# Substitutions in a nanobody directed at a DinB family protein

The nanobody covered a mixed surface on its target, a DinB family protein from Bacteroidota. Helices contributed histidines, arginines and a hydrophobic patch, while neighbouring strands and a loop added further charged groups.

Target sequence: MQKQIADRIIFLCDVLPDKFRQIPAADFQTWPQPTKWSQQEILGHLIDSAANNHQRFVRGQIEDTPTVFYQQDQWVNIQAYQQENKDILISLWESYNRHLAHVITQVANENLEKECRGKDGSTVTLAFLIEDYLRHLEHHLHQIIVY

Starting nanobody: QVQLQESGGGLVQAGGSLTLSCAVSGLTDSLDVVGWFRQAPGKEREFVAAIFWSNGYAYYTDSVKGRFTISRDNAKNTVFLQMNSLKPEDTAVYYCAAVDFVEDFGLFIPDNFDYWGQGTQVTVSS

Modelled complex:
């Protein structure tokens, strides 16, 4: 499970950054609707997802059912990804996801049943969170580019 | 459009079992999550259980873990909630709900679900 998820993340990191760089900056920054993120903001959201799930993958192995959640829209707005350098965002997304792939491979099988707590007080296992990270990642990547 | 129809509610004694069904129809290819909420009299609608449409991963609120099981019949687009060891506090109207995408597991709240059934009453007598 961990190796399969990590290998997929590495594949996406090997293929997608060059494709992102080929998207014209005007298109990358276009808001498709007033209430929807641009492609650049989606990439920023994926960096935020990496940061928060980094917390879950590490703290979930150390702490007893740590509470980890965040306010996704507010994080994108406050960080002003729309105004940041595109190449910096692409490089950060790639590097952070390569690191998370490594972290995922290092989660021992005995820790897969350890849990984190979410906003609503419910709990899920690290096994679920690792699979869900990839589901969420590819959902938003498909909003940026066809692959 | 997605349409949801619940069935299987009723009256049952404490310690008993009941199976709820939710028939899912319409444009189901885009669904991410189908699940169950419940609303007891005078209370807010609360999350019970959900199943991820693509991989069948099941998720439960703490108060029903080990007693309730959510499942999907892939051939019939039907979601089931098997309720065992029922308690009077499980008495509520149970709603089937669905959404095209959930950002995070801790966000299974009514406002994040787009499609709702009419509800089915479950009453657990002591």
């Amino acid at each position: 499970m961990q190796k399969q998820i990590a290998d997929r993340i590495i594949f996406l990191c090997d293929v997608l950054p060059d494709k992102f760089r080929q998207i014209p900056a005007a298109d990358f920054q276009t808001w498709p609707q007033p209430t929807k993120w641009s492609q650049q903001e989606i990439l920023g959201h994926l960096i935020d997802s990496a940061a928060n799930n980094h917390q879950r993958f590490v703290r979930g192995q150390i702490e007893d059912t740590p509470t980890v959640f965040y306010q996704q829209d507010q994080w994108v707005n406050i960080q002003a990804y729309q105004q940041e350098n595109k190449d910096i965002l692409i490089s950060l997304w790639e590097s952070y996801n390569r690191h998370l792939a490594h972290v995922i491979t290092q989660v021992a099988n005995e820790n897969l049943e350890k849990e984190c707590r979410g906003k609503d007080g419910s709990t899920v296992t690290l096994a679920f969170l690792i699979e869900d990270y990839l589901r969420h990642l590819e959902h938003h990547l498909h909003q940026i580019i066809v692959y | 459009q997605v349409q949801l129809q619940e069935s299987g509610g009723g009256l049952v004694q404490a310690g008993g079992s009941l199976t709820l069904s939710c028939a899912v129809s319409g444009l189901t290819d885009s669904l991410d999550v189908v699940g169950w909420f419940r609303q007891a009299p005078g209370k807010e609608r609360e999350f019970v259980a959900a199943i991820f449409w693509s991989n069948g991963y099941a998720y439960y609120t703490d108060s029903v873990k080990g007693r309730f099981t959510i499942s999907r019949d892939n051939a019939k687009n039907t979601v089931f909630l098997q309720m065992n060891s029922l308690k009077p506090e499980d008495t509520a109207v149970y709603y089937c709900a669905a959404v095209d995408f959930v950002e995070d597991f801790g966000l299974f709240i009514p406002d994040n679900f787009d499609y709702w059934g009419q509800g089915t009453q479950v009453t657990v007598s002591s």

Residues are numbered sequentially along each chain, not by an antibody scheme. The nanobody's CDR3 reached target His45, Arg56 and the helix carrying Arg135. CDR2 lay over target Val124 and Phe128, and CDR1 also met Arg135. All structures and changes in binding were computed, and none was checked by measurement. Each design was built on, and compared with, the running best.

## 1. Positions 32, 57, 59 and 104

Asp32→Glu/Tyr57→Phe/Tyr59→Phe/Asp104→Glu caused a large fall in predicted affinity. The lengthened acids in CDR1 and CDR3 kept their salt bridges to target Arg135 and Arg56, and Glu104 added a hydrogen bond to target Tyr70. However, binder Phe101 and Phe105 lost packing on target His136 and Thr123, respectively. Chemically conservative substitutions may together have disturbed the fit.

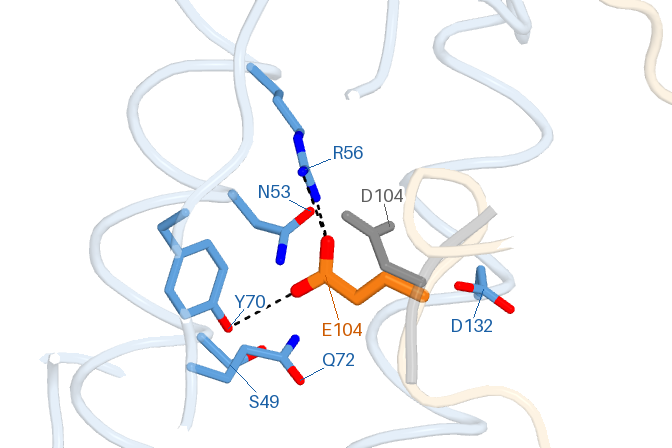
Asp104→Glu near target Arg56, Tyr70 and Asp132, with the old side chain gray, the new one orange and target residues blue. The close-ups each come from a single predicted structure, whose polar contacts are dashed; some don't hold up in repeat predictions, and the text doesn't count them.

## 2. Positions 52, 59, 103 and 104

With Phe52→His/Tyr59→Trp/Glu103→Lys/Asp104→Tyr, predicted affinity fell steeply, and no reliable binding geometry emerged. Binder Glu103 had hydrogen-bonded to target His45, His136 and His140, and Asp104 had paired with target Arg56. Removing both acids plausibly hurt, although the CDR2 substitutions could also have contributed.

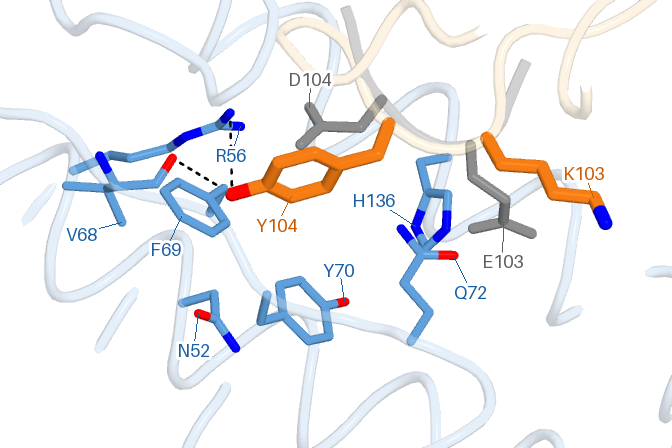
Asp104→Tyr and Glu103→Lys, shown with target Arg56, Tyr70, Gln72 and His136.

## 3. Positions 101 and 102

Predicted affinity fell with Phe101→Tyr/Val102→Leu in CDR3. The tyrosine kept the ring's contacts with target Arg135 and His139 but lost His136. Leu102 preserved the hydrogen bond to Arg135, which came from the backbone and so required no particular side chain. The starting nanobody remained the running best.

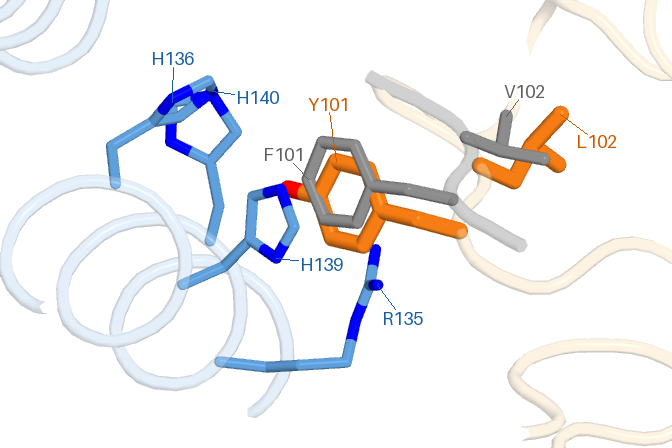
Phe101→Tyr and Val102→Leu beside target Arg135, His136 and His139.

## 4. Positions 52 and 107

Phe52→Tyr/Leu107→Asp raised predicted affinity and became the running best. In CDR2, Tyr52 packed on target Phe128 and Arg135 as phenylalanine had. In CDR3, Asp107 only grazed target Lys119 and Asp120, while binder Glu103 gained packing on target Gln72 and His136. An acid may have suited the nearby lysine better than leucine did, but the two substitutions could not be credited separately.

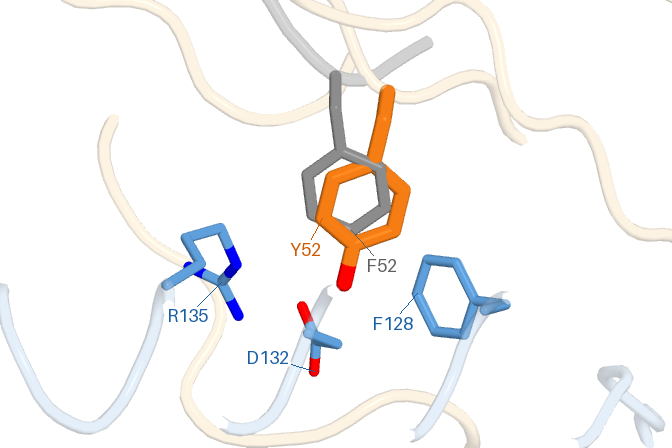
Phe52→Tyr with target Phe128, Asp132 and Arg135.

## 5. Position 101

Phe101→Ser alone produced a large fall in predicted affinity. The ring had covered target Arg135, His136 and His139, whereas serine reached only His139. A new salt bridge from binder Asp107 to target Lys119 did not compensate, suggesting that this helix needed a broad side chain against it.

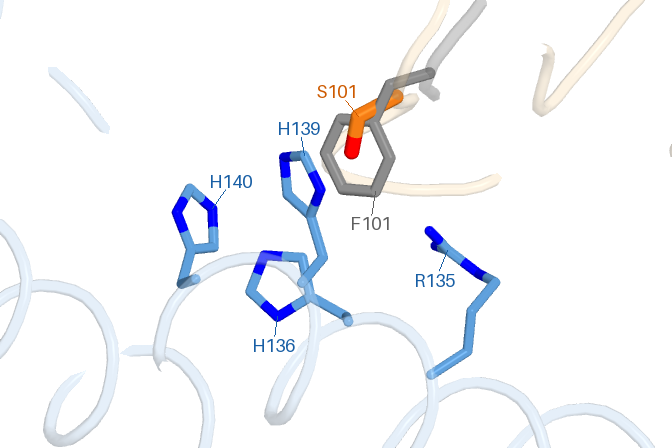
Phe101→Ser facing target Arg135, His136 and His139.

## 6. Positions 52, 57, 101 and 105

Predicted affinity fell sharply for Tyr52→Asn/Tyr57→Trp/Phe101→Leu/Phe105→Val, and the nanobody could not be placed with confidence. Rings that had packed around target Val124, Phe128 and Arg135 were all replaced, most by smaller side chains. Lost aromatic surface was a likely, though unisolated, cause.

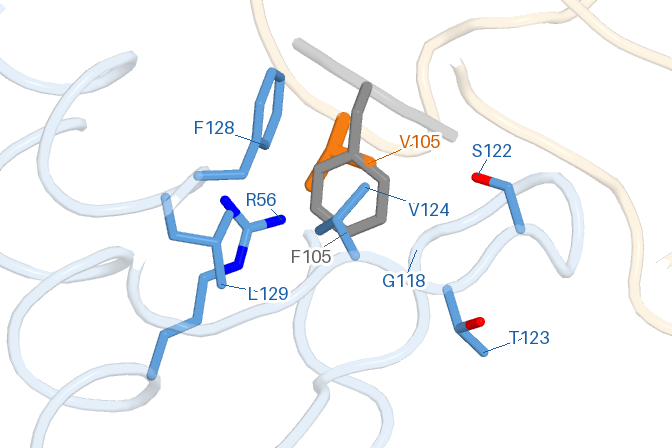
Phe105→Val, shown with target Arg56, Val124, Phe128 and Leu129.

## 7. Position 105

A steep fall in predicted affinity followed Phe105→Arg. This CDR3 ring had nestled among target Arg56, Arg117, Gly118, Val124 and Leu129. Arginine kept only Val124 of these, adding Phe128 and a hydrogen bond to Ser122. A flexible cation was probably ill suited to a hydrophobic site bordered by arginines.

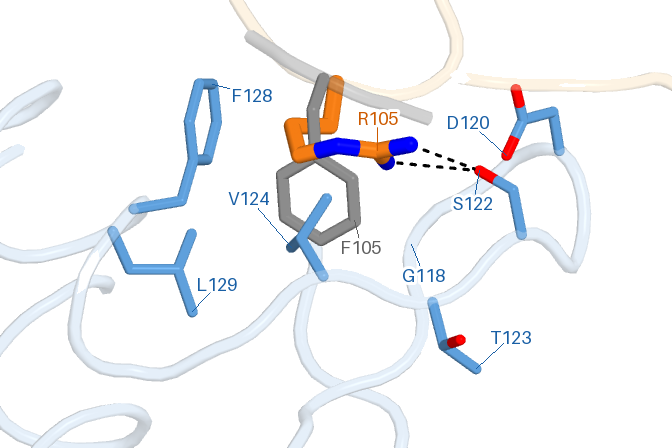
Phe105→Arg near target Ser122, Val124 and Phe128.

## 8. Position 32

Under Asp32→Glu, predicted affinity fell. The CDR1 salt bridge to target Arg135 survived, but the longer acid also approached the like charge of target Asp132, and binder Gly106 lost its backbone hydrogen bond to target Asp120. Aspartate apparently supplied the charge at a more suitable reach.

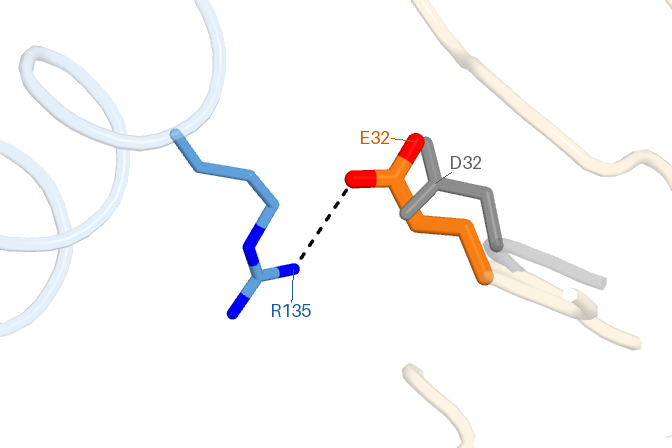
Asp32→Glu beside target Arg135.

## 9. Positions 32, 53, 101 and 102

Asp32→Glu/Trp53→Leu/Phe101→Tyr/Val102→Leu lowered predicted affinity greatly. Glu32 again paired with target Arg135, and Tyr101 again missed target His136. Position 53 in CDR2 made no lasting contact with either side chain, although the tryptophan might have supported its loop. The contacts did not explain the size of the fall.

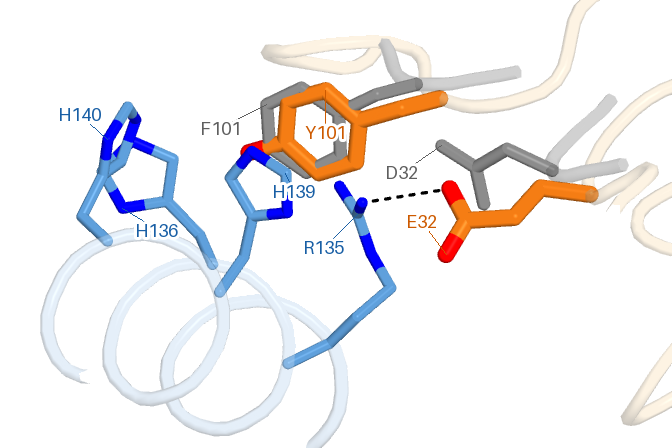
Phe101→Tyr and Asp32→Glu with target Arg135, His136 and His139.

## 10. Position 105

Phe105→Trp left predicted affinity essentially unchanged. The indole retained target Arg56, Gly118, Val124 and Leu129, exchanging Arg117 for Phe128. The site thus seemed to accept a larger aromatic without rewarding it, and phenylalanine was kept.

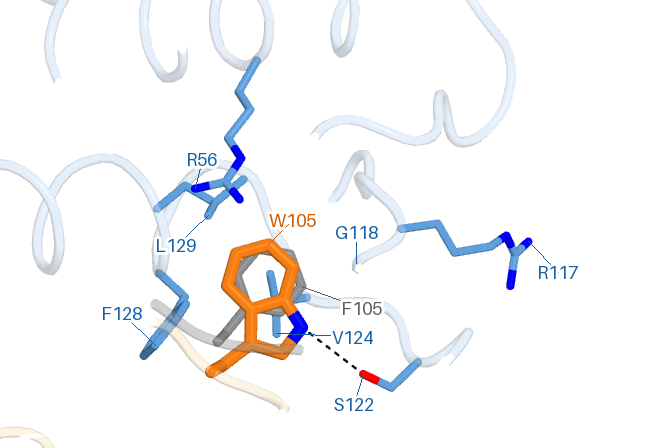
Phe105→Trp among target Arg56, Val124, Phe128 and Leu129.

## 11. Position 113

Predicted affinity rose with Phe113→Ile, which was carried forward. Neither side chain at this CDR3 position touched the target consistently. Elsewhere, binder Asp107 gained a hydrogen bond to target Gln72 and a salt bridge to Lys119, while binder Phe101 and Glu103 lost some packing. The effect was presumably indirect, perhaps through the conformation of the loop.

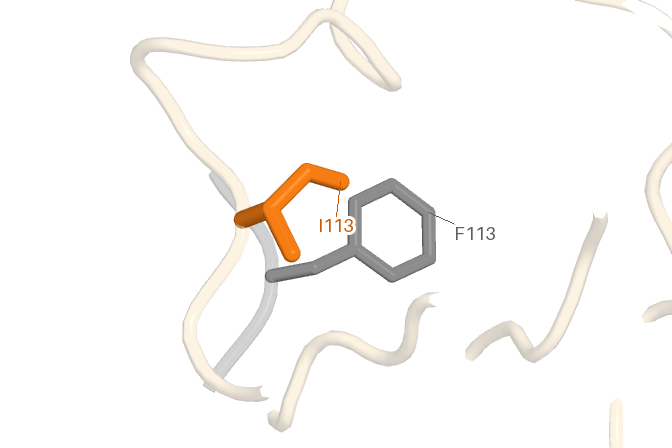
Phe113→Ile, with no target residue near enough to be drawn.

## 12. Positions 52 and 57

Tyr52→Phe/Tyr57→Arg in CDR2 brought a fall in predicted affinity. Phe52 still packed on target Phe128. Arg57 formed a salt bridge with target Glu131 but gave up the tyrosine's packing on Val124 and its hydrogen bond to the Thr125 backbone. That exchange may have been unfavourable, though the reversion at position 52 could also have mattered.

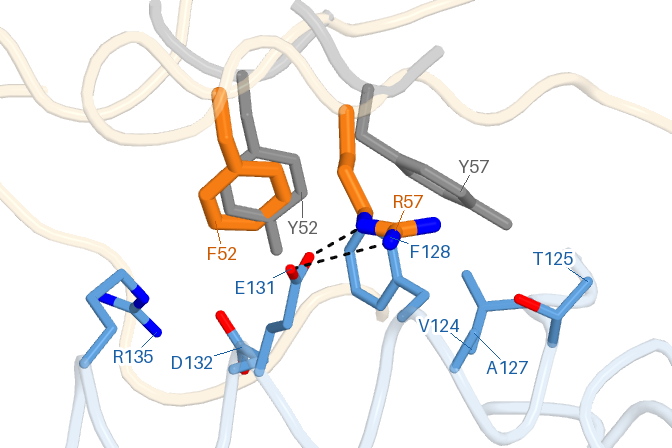
Tyr57→Arg and Tyr52→Phe near target Val124, Thr125, Phe128 and Glu131.

## 13. Positions 102 and 103

For Val102→Leu/Glu103→Val, predicted affinity fell. Leu102 kept the backbone bond to target Arg135, but Val103 merely packed on target Gln72. Lacking a carboxylate, it could not hydrogen-bond to target His45, His136 and His140, which was the likeliest reason for the loss.

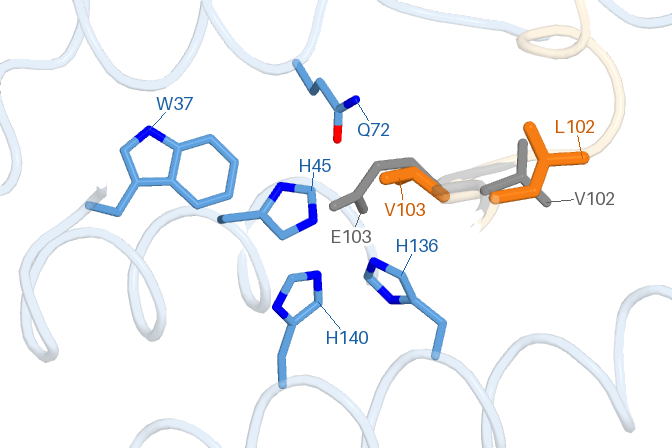
Glu103→Val and Val102→Leu with target His45, Gln72, His136 and His140.

## 14. Positions 32, 59, 106 and 108

Asp32→Glu/Tyr59→Met/Gly106→Phe/Phe108→Tyr sent predicted affinity far down. Met59 lost target Ser122, and Tyr108 remained peripheral. Phe106 packed on target Arg56, Arg117, Gly118 and Val124, the site used by binder Phe105, while binder Asp107 lost its bridge to target Lys119. Replacing glycine may have crowded CDR3, but Glu32 had already been unfavourable alone.

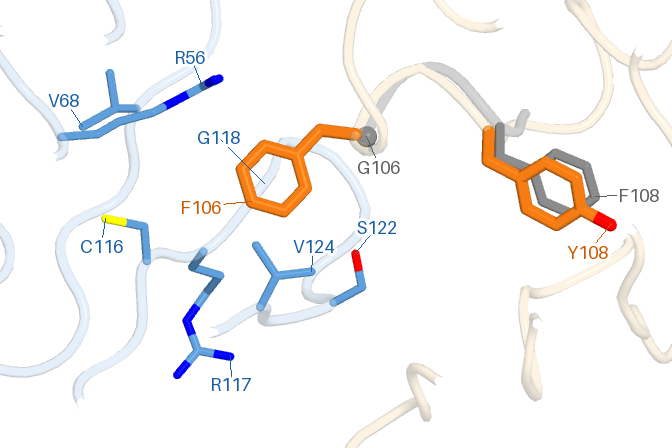
Gly106→Phe and Phe108→Tyr, shown with target Arg56, Arg117, Gly118 and Val124.

## 15. Positions 57, 59, 101 and 104

Predicted affinity fell heavily with Tyr57→Ser/Tyr59→Asp/Phe101→Leu/Asp104→Asn, and no dependable complex was obtained. The design removed the tyrosines lying over target Val124, the ring against His139 and the charge paired with Arg56. Several supports probably weakened together.

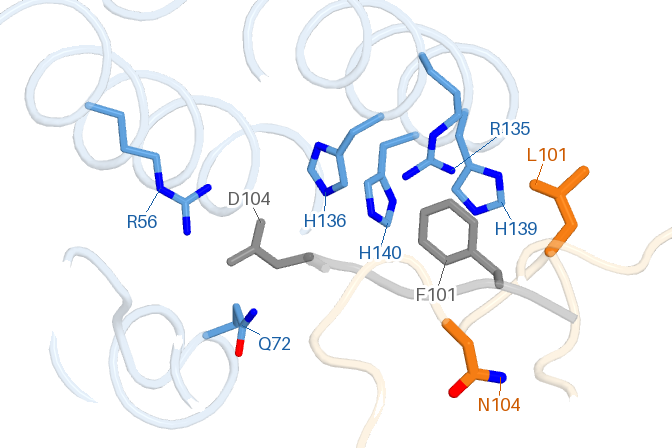
Phe101→Leu and Asp104→Asn, laid onto the earlier design's pose near target Arg56, Arg135 and His139.

## 16. Positions 28, 100, 101 and 102

Thr28→Ile/Asp100→Glu/Phe101→Tyr/Val102→Leu raised predicted affinity, and all were retained. Ile28 in CDR1 and Glu100 in CDR3, like their predecessors, made no persistent target contact. Tyr101 exchanged target His136 for Arg135 while keeping His139, and Leu102 held its backbone bond. Because Tyr101/Leu102 had lowered predicted affinity in design 3, the accompanying or intervening substitutions probably mattered, though the contacts did not show how.

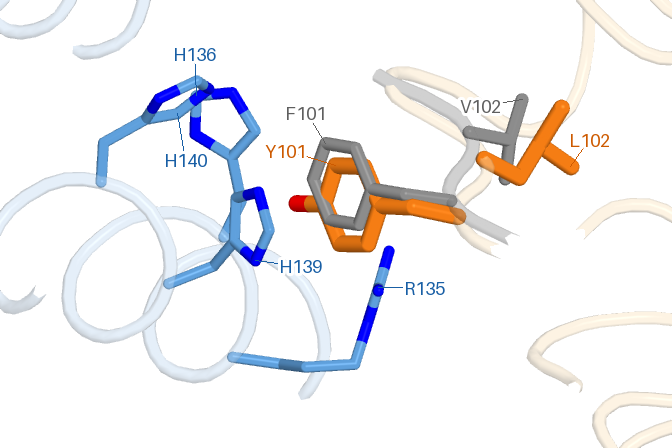
Phe101→Tyr and Val102→Leu against target Arg135, His136 and His139.

## The resulting nanobody

Design 16 was the best overall, with a confidently modelled interface and predicted affinity far above that of the starting nanobody. It carried Thr28→Ile/Phe52→Tyr/Asp100→Glu/Phe101→Tyr/Val102→Leu/Leu107→Asp/Phe113→Ile.

Final sequence: QVQLQESGGGLVQAGGSLTLSCAVSGLIDSLDVVGWFRQAPGKEREFVAAIYWSNGYAYYTDSVKGRFTISRDNAKNTVFLQMNSLKPEDTAVYYCAAVEYLEDFGDFIPDNIDYWGQGTQVTVSS

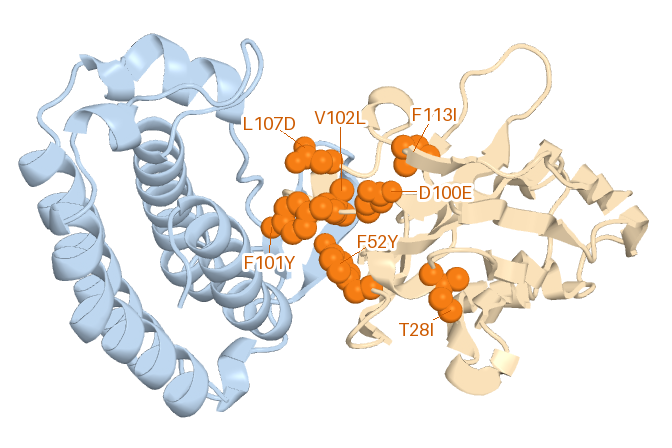
The final complex, with the target pale blue, the binder pale orange and side chains that differ from the start as orange spheres.

The predictions favoured aromatic cover of this target. Binder position 105 suited phenylalanine or tryptophan against target Val124 and Leu129, and position 101 a ring against Arg135 and His139. Tyrosines at binder positions 52, 57 and 59 covered the target surface from Ser122 to Phe128.

They also favoured precisely placed acids: binder Asp32 at target Arg135, Glu103 at the histidine cluster, Asp104 at Arg56, and Asp107 at Lys119 and Gln72. Framework Asp62 and Lys65 paired with target Arg117 and Glu115 but were never varied. Position 102 bonded through its backbone, and position 113, away from the contact surface, preferred isoleucine to phenylalanine.

The clearest things to avoid, on these predictions, were serine at binder position 101, arginine at 105 and a longer acid at 32. Less certainly, because other substitutions accompanied them, the same applied to removing the acids at 103 and 104, replacing the CDR2 tyrosines or adding bulk at 106.